# Mutating a nanobody against a bacterial methyltransferase-domain protein

The target was a bacterial methylated-DNA-[protein]-cysteine S-methyltransferase DNA binding domain-containing protein.

Target sequence: MKSINSRSTPLVYQFLLQIPKGKVVTYGMIAKQIGCKSARLIGNILHQNPNPQKFPCYKVVNAEGKIAINYAYGGKKEQIKRLKKDGIEVKNDKVNLKKYLWTPKM

Starting nanobody, numbered sequentially along the chain: EVQLVESGGGLVQPGGSLTLSCAASGSISSISYMAWYRQAPGKKRELVAGIIGGIPIFYMDSVKGRFTISRDNAKNSVYLQMNSLRAEDTAVYYCAALLPGPGSREYWGQGTLVTVSS

Modelled complex:
């Protein structure tokens, strides 16, 4: 039974839909926002995203702004492509958090 | 506040079909998680299907290919189309909404009974 984790899953995807164009978030920010203890759980949920065209998991980076090594939906190259299409610069596999980090209310 | 009212339950033969409806009242955003749960007598409540923004995100394994969750934002309603019904689908079906944000913002309907019997 995965009752606790089943509540985290919809909350993660809900949060992704709120990220503005041209902005990124970190795994830790998602964990904090939804009241989850584990950034690792957030990573697992994002890896299993049932519709990456609609739920923009490509906008999630680590605390240093680094993109995912194993982005499930086409690897590092595809994540970089989607970030650039959204107007987000990627340099040396990192996103400049001072420029692109979104800080949601709540 | 949000209120959820289910309808569409009833008695149906194995192999038959039913459509469950859930009308939501109050302020509920298009990105809120809506779900159908069910509870058979003597069993724990289990998640059947879930949807965010018109996009299904979950089906339990035993209903995949037979059940379809959908949402009509204009009518503020969520549906569960149930085809090829089996005796083990007999349960009270509950509509639920999980709103984003802090605290426990979870809402439940009163349930609608589905009985699949010969």
């Amino acid at each position: 039974m995965k009752s606790i984790n089943s509540r985290s899953t919809p909350l993660v995807y809900q949060f992704l839909l709120q990220i503005p164009k041209g902005k990124v978030v970190t795994y830790g920010m998602i964990a904090k926002q939804i009241g989850c203890k584990s950034a690792r759980l957030i990573g697992n949920i994002l890896h299993q995203n049932p519709n990456p065209q609609k739920f923009p998991c490509y906008k999630v980076v680590n605390a240093e702004g680094k993109i995912a090594i194993n982005y499930a939906y086409g690897g590092k190259k595809e994540q970089i492509k989607r970030l650039k299409k959204d107007g987000i610069e990627v340099k040396n596999d990192k996103v400049n958090l001072k420029k692109y980090l979104w800080t949601p209310k709540m | 506040e949000v209120q959820l009212v289910e309808s569409g339950g009833g008695l149906v033969q194995p192999g038959g079909s039913l459509t469950l409806s859930c009308a939501a009242s109050g302020s509920i955003s298009s990105i809120s998680y809506m779900a159908w749960y069910r509870q058979a007598p003597g069993k724990k409540r289990e998640l059947v299907a879930g949807i965010i923004g018109g996009i299904p995100i979950f089906y339990m394994d035993s209903v995949k290919g037979r059940f379809t969750i959908s949402r009509d934002n204009a009518k503020n309603s969520v549906y569960l189309q149930m085809n090829s019904l089996r005796a083990e689908d007999t349960a009270v079906y509950y509509c639920a909404a999980l709103l984003p944000g802090p605290g426990s913002r979870e809402y439940w309907g009163q349930g609608t009974l589905v009985t699949v019997s010969s």

All structures and binding outcomes here were predicted from modeled interfaces, not measured.

## Design 1: S32H and P100Q

S32H replaced the binder's CDR1 Ser32, which grazed target Gln14, and P100Q replaced CDR3 Pro100, which rested against that same glutamine. Predicted binding was much weaker, and no reliable complex emerged. Two larger polar side chains may have crowded the area around target Gln14.

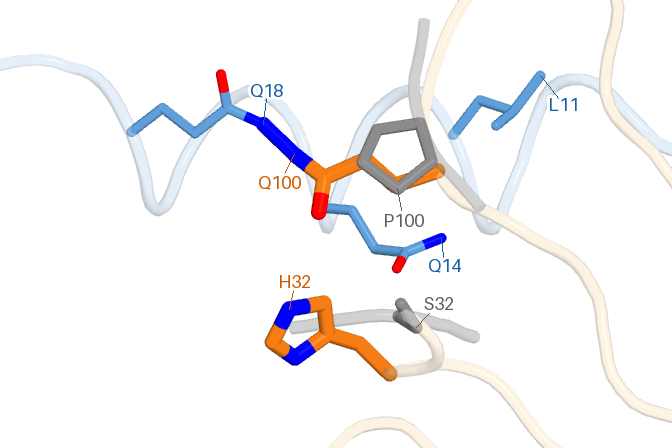
P100Q and S32H near target Leu11, Gln14 and Gln18, with old side chains in gray, new ones in orange and target residues in blue. These views use one predicted model apiece and draw its polar contacts as dashes; only those that persist from model to model count as bonds in the text.

## Design 2: Y33R, I52V and P100L

Y33R put a positive charge where binder Tyr33 met target Pro10. I52V shortened a CDR2 side chain lying against target Pro10, Gln14 and Phe55, while P100L replaced the proline beside target Gln14. The combination was expected to hurt binding badly. The nanobody could not be placed with confidence, so no single mutation could be blamed.

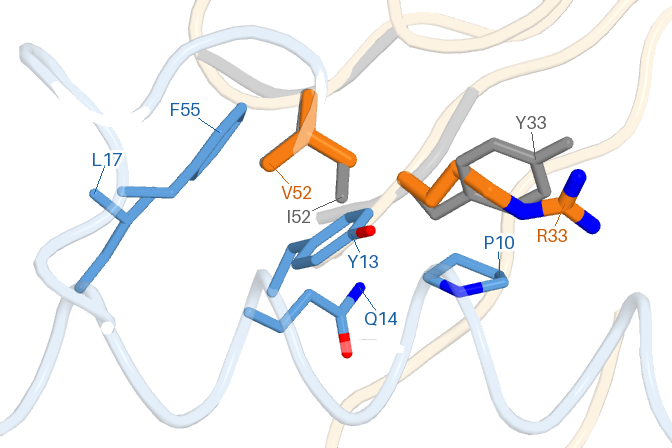
I52V and Y33R with target Pro10, Tyr13, Gln14 and Phe55.

## Design 3: S32Y, I57V and E106Y

S32Y added a ring near target Gln14, and I57V trimmed a CDR2 residue nestled among target Pro10, Tyr13, Pro50 and Phe55. E106Y removed the CDR3 glutamate that formed a salt bridge with target Arg7. These mutations were predicted to diminish binding sharply and left no dependable pose. Giving up hydrophobic bulk and a charge pair together may have been too costly.

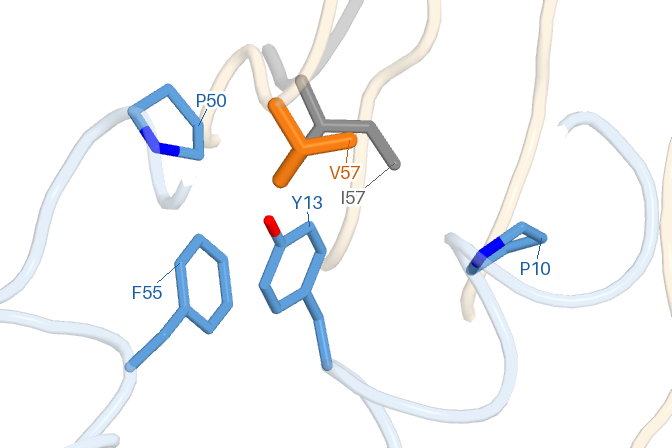
I57V among target Pro10, Tyr13, Pro50 and Phe55.

## Design 4: Y33N and P100F

Y33N exchanged the binder's ring on target Pro10 for a small amide, and P100F put a ring in place of the proline against target Gln14. Predicted binding was weaker than for the starting nanobody, which remained the working design. The bound arrangement was uncertain, leaving no contacts to explain the loss.

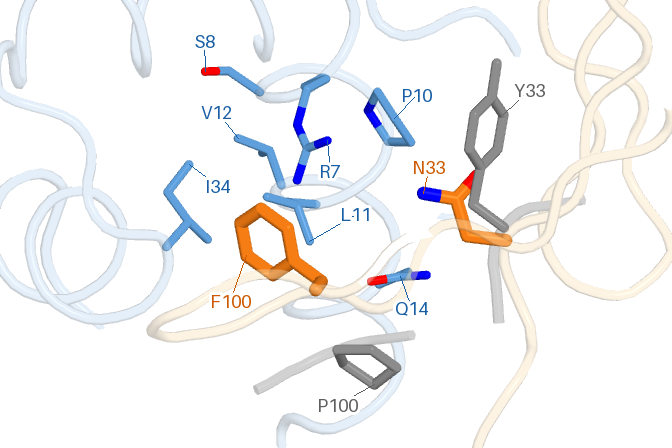
P100F and Y33N with target Pro10, Leu11, Gln14 and Ile34.

## Design 5: I31H and P100L

I31H changed a CDR1 residue that touched target Leu17 and Gln18 and made a backbone hydrogen bond to Gln14. P100L again replaced the proline on target Gln14. The pair was predicted to boost binding, and this became the working design.

Binder His31 kept only the contact with target Leu17, but Leu100 spread across target Leu11, Gln14 and Phe15 and formed a backbone hydrogen bond to Gln14. The gain probably came from leucine reaching a hydrophobic patch that the compact proline had missed, although neither mutation was tested alone.

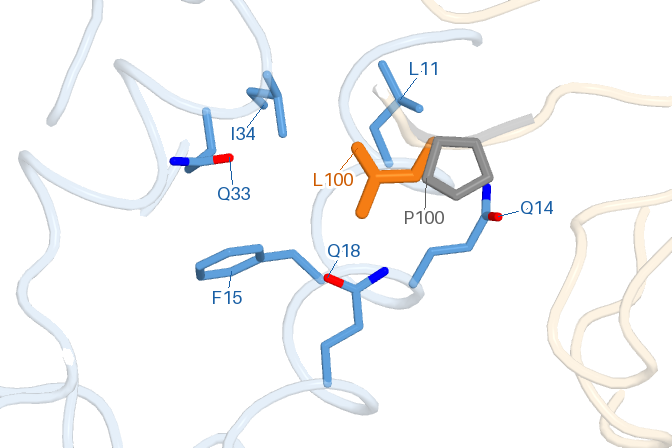
P100L beside target Leu11, Gln14, Phe15 and Gln18.

## Design 6: I57V and L98E

I57V shortened the binder's contact with target Pro10, Tyr13, Pro50 and Phe55. L98E altered a CDR3 leucine that lay against target Arg7 and Leu11, with a backbone hydrogen bond to Gln14. Predicted binding became far weaker, with no trustworthy pose. Even near an arginine, a carboxylate may have been a poor substitute for the nonpolar surface covering target Leu11.

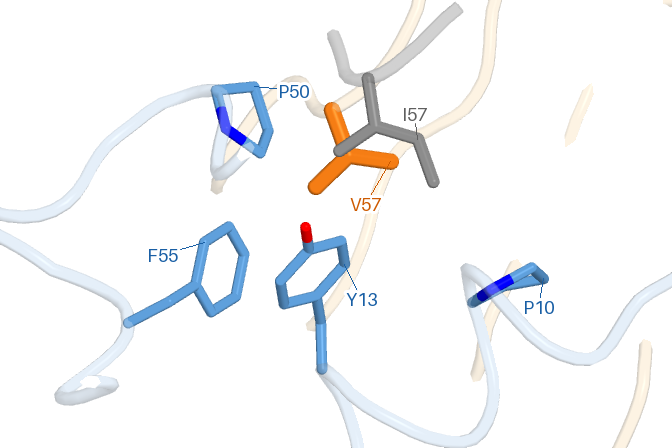
I57V facing target Pro10, Tyr13, Pro50 and Phe55.

## Design 7: Y33N, I52L and L98R

Each CDR received a mutation. Y33N removed the ring on target Pro10 and Gln14, I52L moved a side-chain branch against target Pro10, Tyr13, Gln14 and Phe55, and L98R replaced the leucine on target Arg7 and Leu11. Together they were expected to hurt binding severely. No convincing complex was found, and repulsion between binder Arg98 and target Arg7 was one of several possible causes.

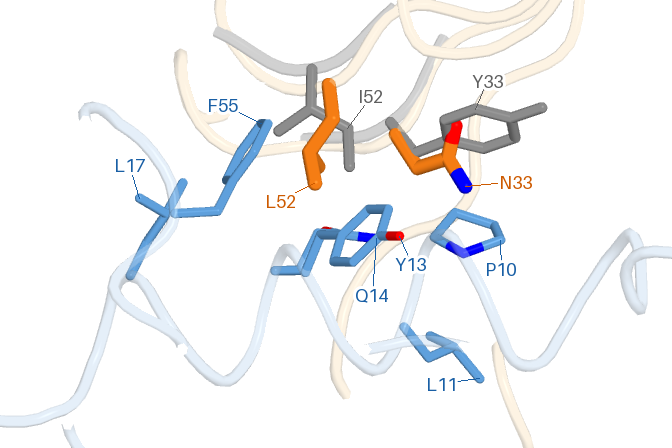
I52L and Y33N near target Pro10, Tyr13, Gln14 and Phe55.

## Design 8: I52F and E106D

I52F introduced an aromatic ring where binder Ile52 met target Pro10, Tyr13, Gln14 and Phe55, and E106D shortened the acid paired with target Arg7. This was predicted to diminish binding greatly, and the pose was unresolved. Both mutations kept their chemical class, which suggested that shape and reach mattered as well as hydrophobicity and charge.

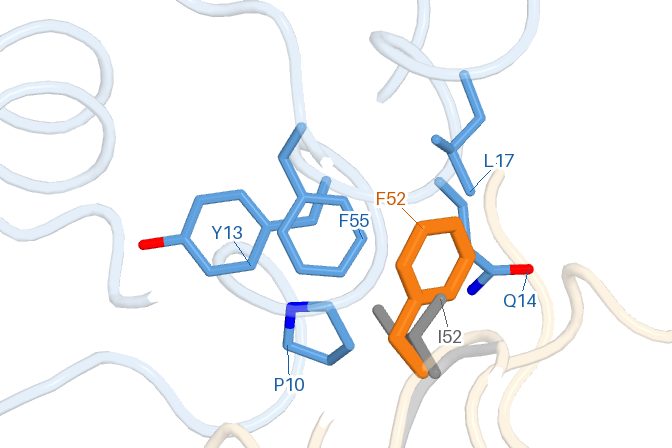
I52F with target Pro10, Tyr13, Gln14 and Phe55.

## Design 9: F58D and L100N

F58D changed a CDR2 residue with no lasting target contact, while L100N replaced the leucine covering target Leu11, Gln14 and Phe15. Predicted binding was much weaker.

Binder Asn100 touched only target Gln14 and lacked the backbone hydrogen bond. The nanobody also shifted, and its Ile57 came away from target Tyr13. Asparagine resembles leucine in outline, but its polar amide was probably ill suited to the hydrophobic patch. The new charge at position 58 may also have contributed.

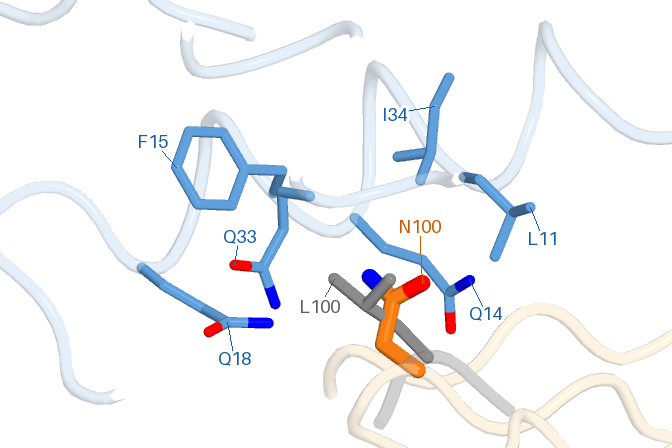
L100N beside target Leu11, Gln14 and Phe15.

## Design 10: I52T and F58Y

I52T placed a smaller, more polar residue against target Pro10, Tyr13, Gln14 and Phe55. F58Y added a hydroxyl to a binder ring that had no consistent target partner. The mutations were expected to hurt binding.

Binder Thr52 lost target Pro10 but kept its other neighbors, and Tyr58 stayed uninvolved. Binder Leu100 newly reached target Ile34, apparently too little to offset the looser fit at position 52.

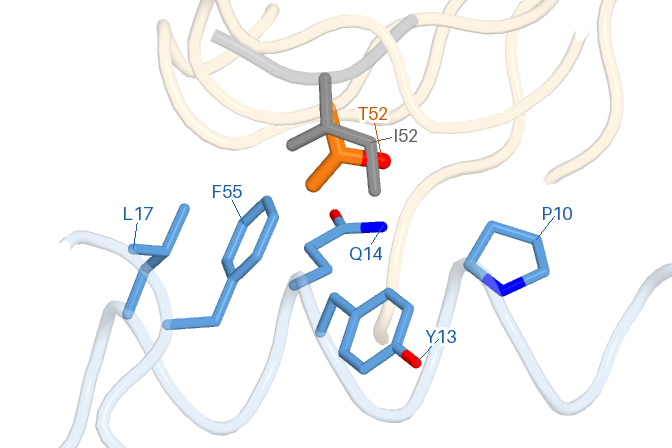
I52T near target Pro10, Tyr13, Gln14 and Phe55.

## Design 11: Y33T and P56Y

Y33T shrank the binder residue lying on target Pro10 and Gln14, and P56Y replaced a CDR2 proline that made no regular target contact. The result was far weaker predicted binding, without a reliable pose. The missing ring could have been responsible, as could a loosening of CDR2, since proline restrains a loop even when it touches nothing.

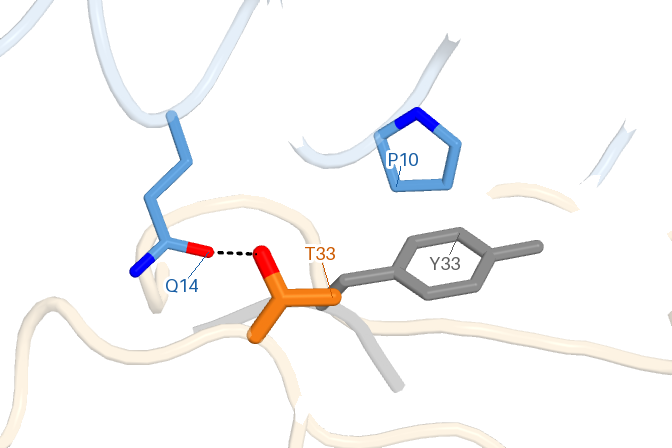
Y33T with target Pro10 and Gln14.

## Design 12: F58E, L100V and E106Y

F58E put an acid at a binder position without steady contact, L100V shortened the side chain on target Leu11, Gln14 and Phe15, and E106Y removed the charged partner of target Arg7. Predicted binding was essentially unchanged, and the mutations were not kept.

Binder Glu58 brushed target Thr9 and Pro10, Val100 touched only target Gln14, and Tyr106 leaned on target Arg7. Binder Leu98 traded target Arg7 for Pro10, while Ile52 lost target Gln14. A ring against arginine may have partly replaced the salt bridge, but the contacts did not fully explain why the losses were tolerated.

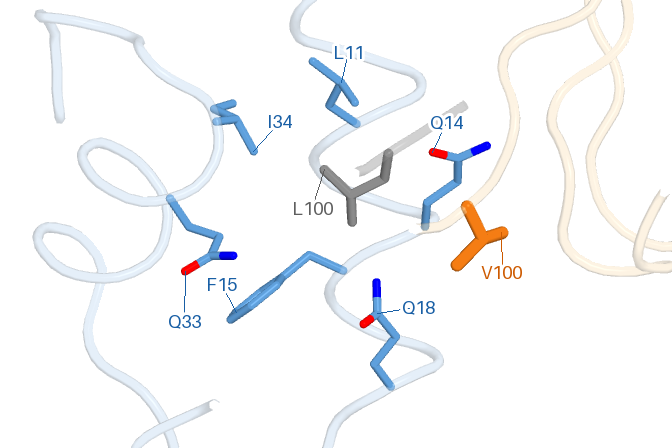
L100V near target Leu11, Gln14 and Phe15.

## Design 13: S32G and L99I

S32G removed the side chain of a binder residue that skimmed target Gln14, and L99I reshaped a CDR3 residue in faint contact with target Leu11 and Gln14. The pair was expected to help binding and joined the working design.

Both new residues made the same marginal contacts, which left the gain unexplained. An indirect effect on how the loops settled was one possibility.

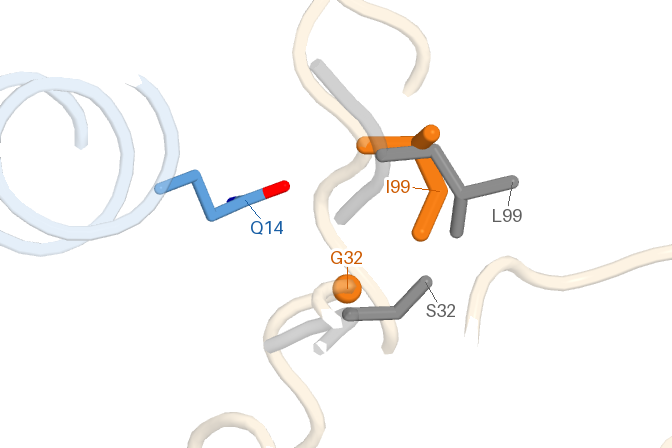
L99I and S32G near target Gln14.

## Design 14: L100T and S104F

L100T replaced the binder leucine on target Leu11, Gln14 and Phe15, and S104F enlarged a CDR3 serine touching target Leu11. These mutations were predicted to diminish binding substantially.

Binder Thr100 gained a hydrogen bond to target Gln18 but lost Phe15 and the backbone bond to Gln14. Binder Phe104 lay against target Arg7 and Leu11. A new hydrogen bond often just replaces one to water, so it may have repaid little of what was lost, and the bulky ring could have carried its own cost.

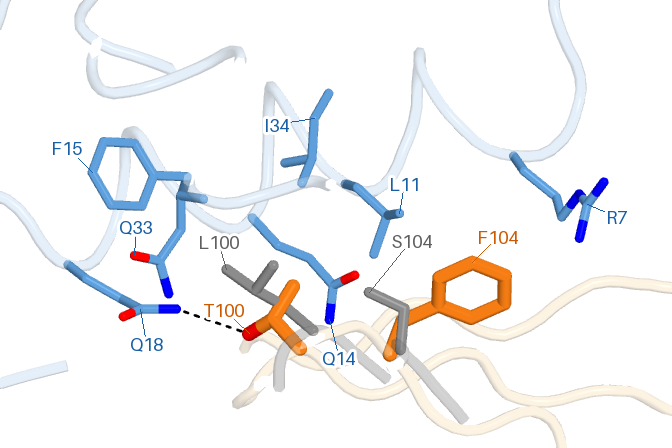
L100T and S104F with target Arg7, Leu11, Gln14, Phe15 and Gln18.

## Design 15: Y33T and I55M

Y33T took the binder's ring off target Pro10, and I55M put a flexible, unbranched side chain where CDR2 met target Asn51, Lys54 and Phe55. Predicted binding was weaker.

The nanobody adopted a different pose, with Thr33 on target Leu11 and Met55 on target Phe15, Gln18 and Trp102. The move suggested that one or both original residues had helped to set the binder's orientation.

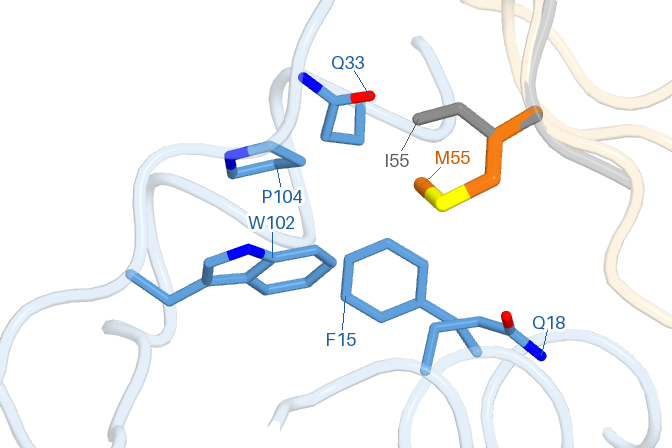
I55M with target Phe15, Gln18 and Trp102.

## Design 16: S104M and E106Y

S104M lengthened the binder residue beside target Leu11, while E106Y removed the salt bridge to target Arg7. The combination was expected to hurt binding considerably.

Binder Met104 found no partner beyond target Leu11, Tyr106 only grazed target Ser6, Arg7 and Pro10, and binder Leu98 also lost hold of that arginine. Unlike in design 12, the tyrosine did not settle against target Arg7, so the lost charge pair probably went uncompensated.

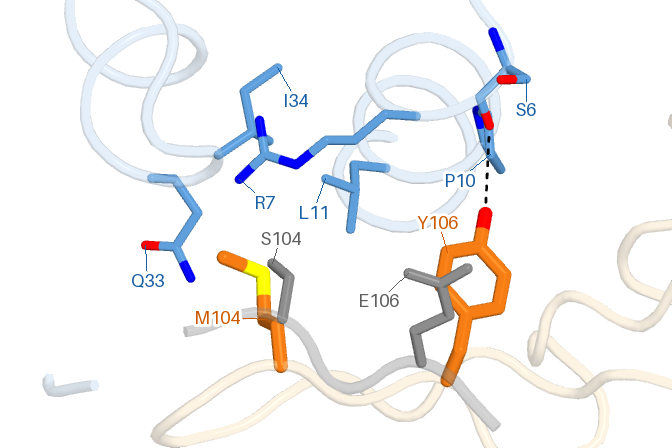
S104M and E106Y near target Ser6, Arg7, Pro10 and Leu11.

## Design 17: H31N, I55V and S104I

H31N changed the binder residue on target Leu17, I55V trimmed the one on target Asn51, Lys54 and Phe55, and S104I made the one on target Leu11 hydrophobic. Predicted binding was stronger, and all three entered the working design.

Binder Asn31 and Val55 kept their predecessors' partners. Binder Ile104 spanned target Leu11 and Ile34, and Leu100 added a backbone hydrogen bond to target Gln18. Fuller coverage of the hydrophobic patch by CDR3 was a plausible reason, though the mutations' separate effects were unknown.

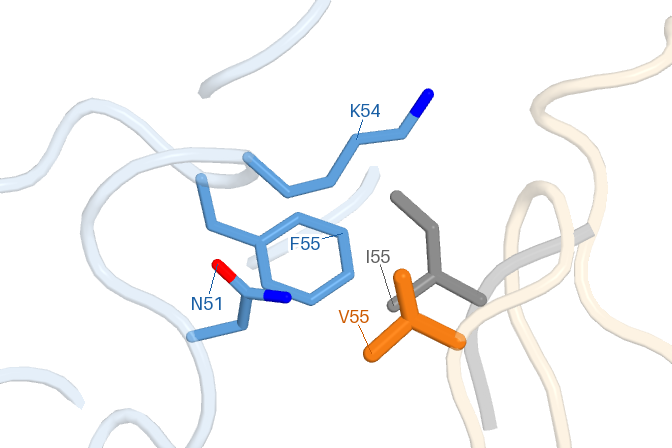
I55V beside target Asn51, Lys54 and Phe55.

## Design 18: I52W, G101S and E106D

I52W greatly enlarged the binder residue against target Pro10, Tyr13 and Phe55. G101S added a side chain where CDR3 brushed target Gln33, and E106D shortened the partner of target Arg7. The set was predicted to diminish binding steeply and gave no credible pose. Tryptophan may have been too large for the site, although E106D also accompanied the aromatic mutation in design 8, so the two effects could not be separated.

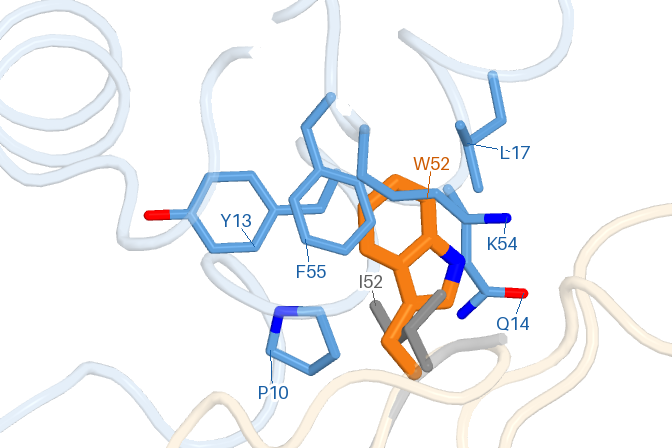
I52W among target Pro10, Tyr13, Gln14 and Phe55.

## Design 19: G32S and V55Q

G32S restored serine at the binder position skimming target Gln14, and V55Q replaced the valine on target Asn51, Lys54 and Phe55. Predicted binding stayed about the same, so the working design was retained.

Binder Ser32 remained in slight contact, while Gln55 kept valine's neighbors and added a hydrogen bond to target Asn51. This partly polar site appeared to accept an amide, though a benefit could have been masked by the reversal at position 32.

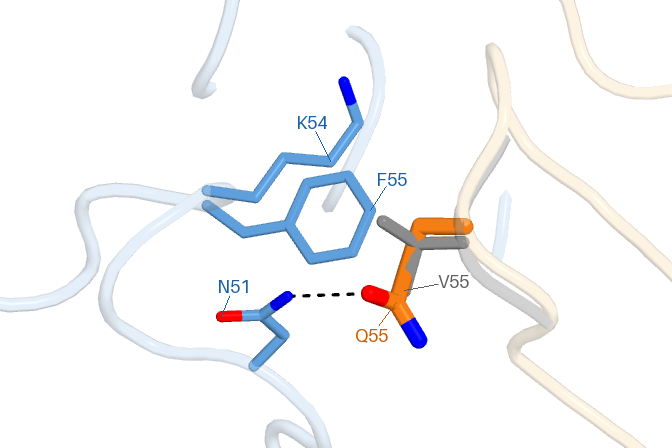
V55Q beside target Asn51, Lys54 and Phe55.

## The final design and what the target wants

Design 17 was the best overall, with much stronger predicted binding than the start and a confidently modeled interface. It carried I31N, S32G, I55V, L99I, P100L and S104I.

Final sequence: EVQLVESGGGLVQPGGSLTLSCAASGSISSNGYMAWYRQAPGKKRELVAGIIGGVPIFYMDSVKGRFTISRDNAKNSVYLQMNSLRAEDTAVYYCAALILGPGIREYWGQGTLVTVSS

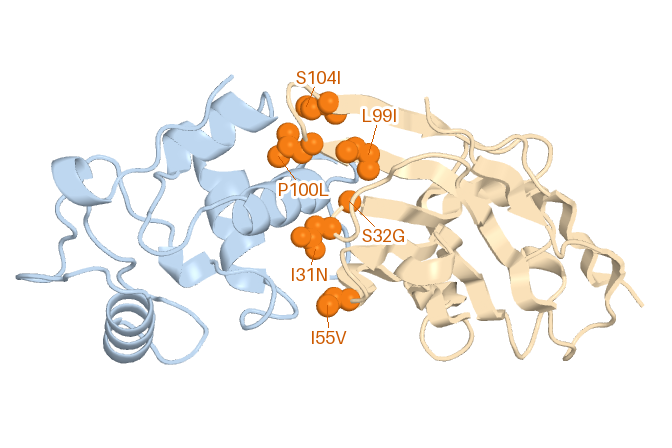
The whole final complex, with the target in pale blue, the binder in pale orange and side chains that differ from the start as orange spheres.

The predictions favored medium-sized aliphatic side chains over two neighboring target surfaces. In CDR3, binder Leu98, Leu100 and Ile104 gathered around target Leu11 and extended to Phe15 and Ile34, supported by backbone hydrogen bonds to target Gln14 and Gln18. In CDR2, binder Ile52 and Ile57 fitted against target Pro10, Tyr13 and Phe55, with the ring of binder Tyr33 also on that proline.

Around this core, the predictions favored glutamate at binder position 106 to pair with target Arg7, although tyrosine was tolerated in one combination. Binder positions 31 and 55 accepted both polar and aliphatic residues. In the final model, binder Phe58 also touched target Ile4, and framework Leu47 met target Ser6.

Because mutations always came in groups, the cautions were inferences. The predictions disfavored designs that replaced binder Tyr33, changed the size or branching of Ile52, shortened Ile57 or Glu106, put a charge at position 98, or placed a polar side chain at position 100.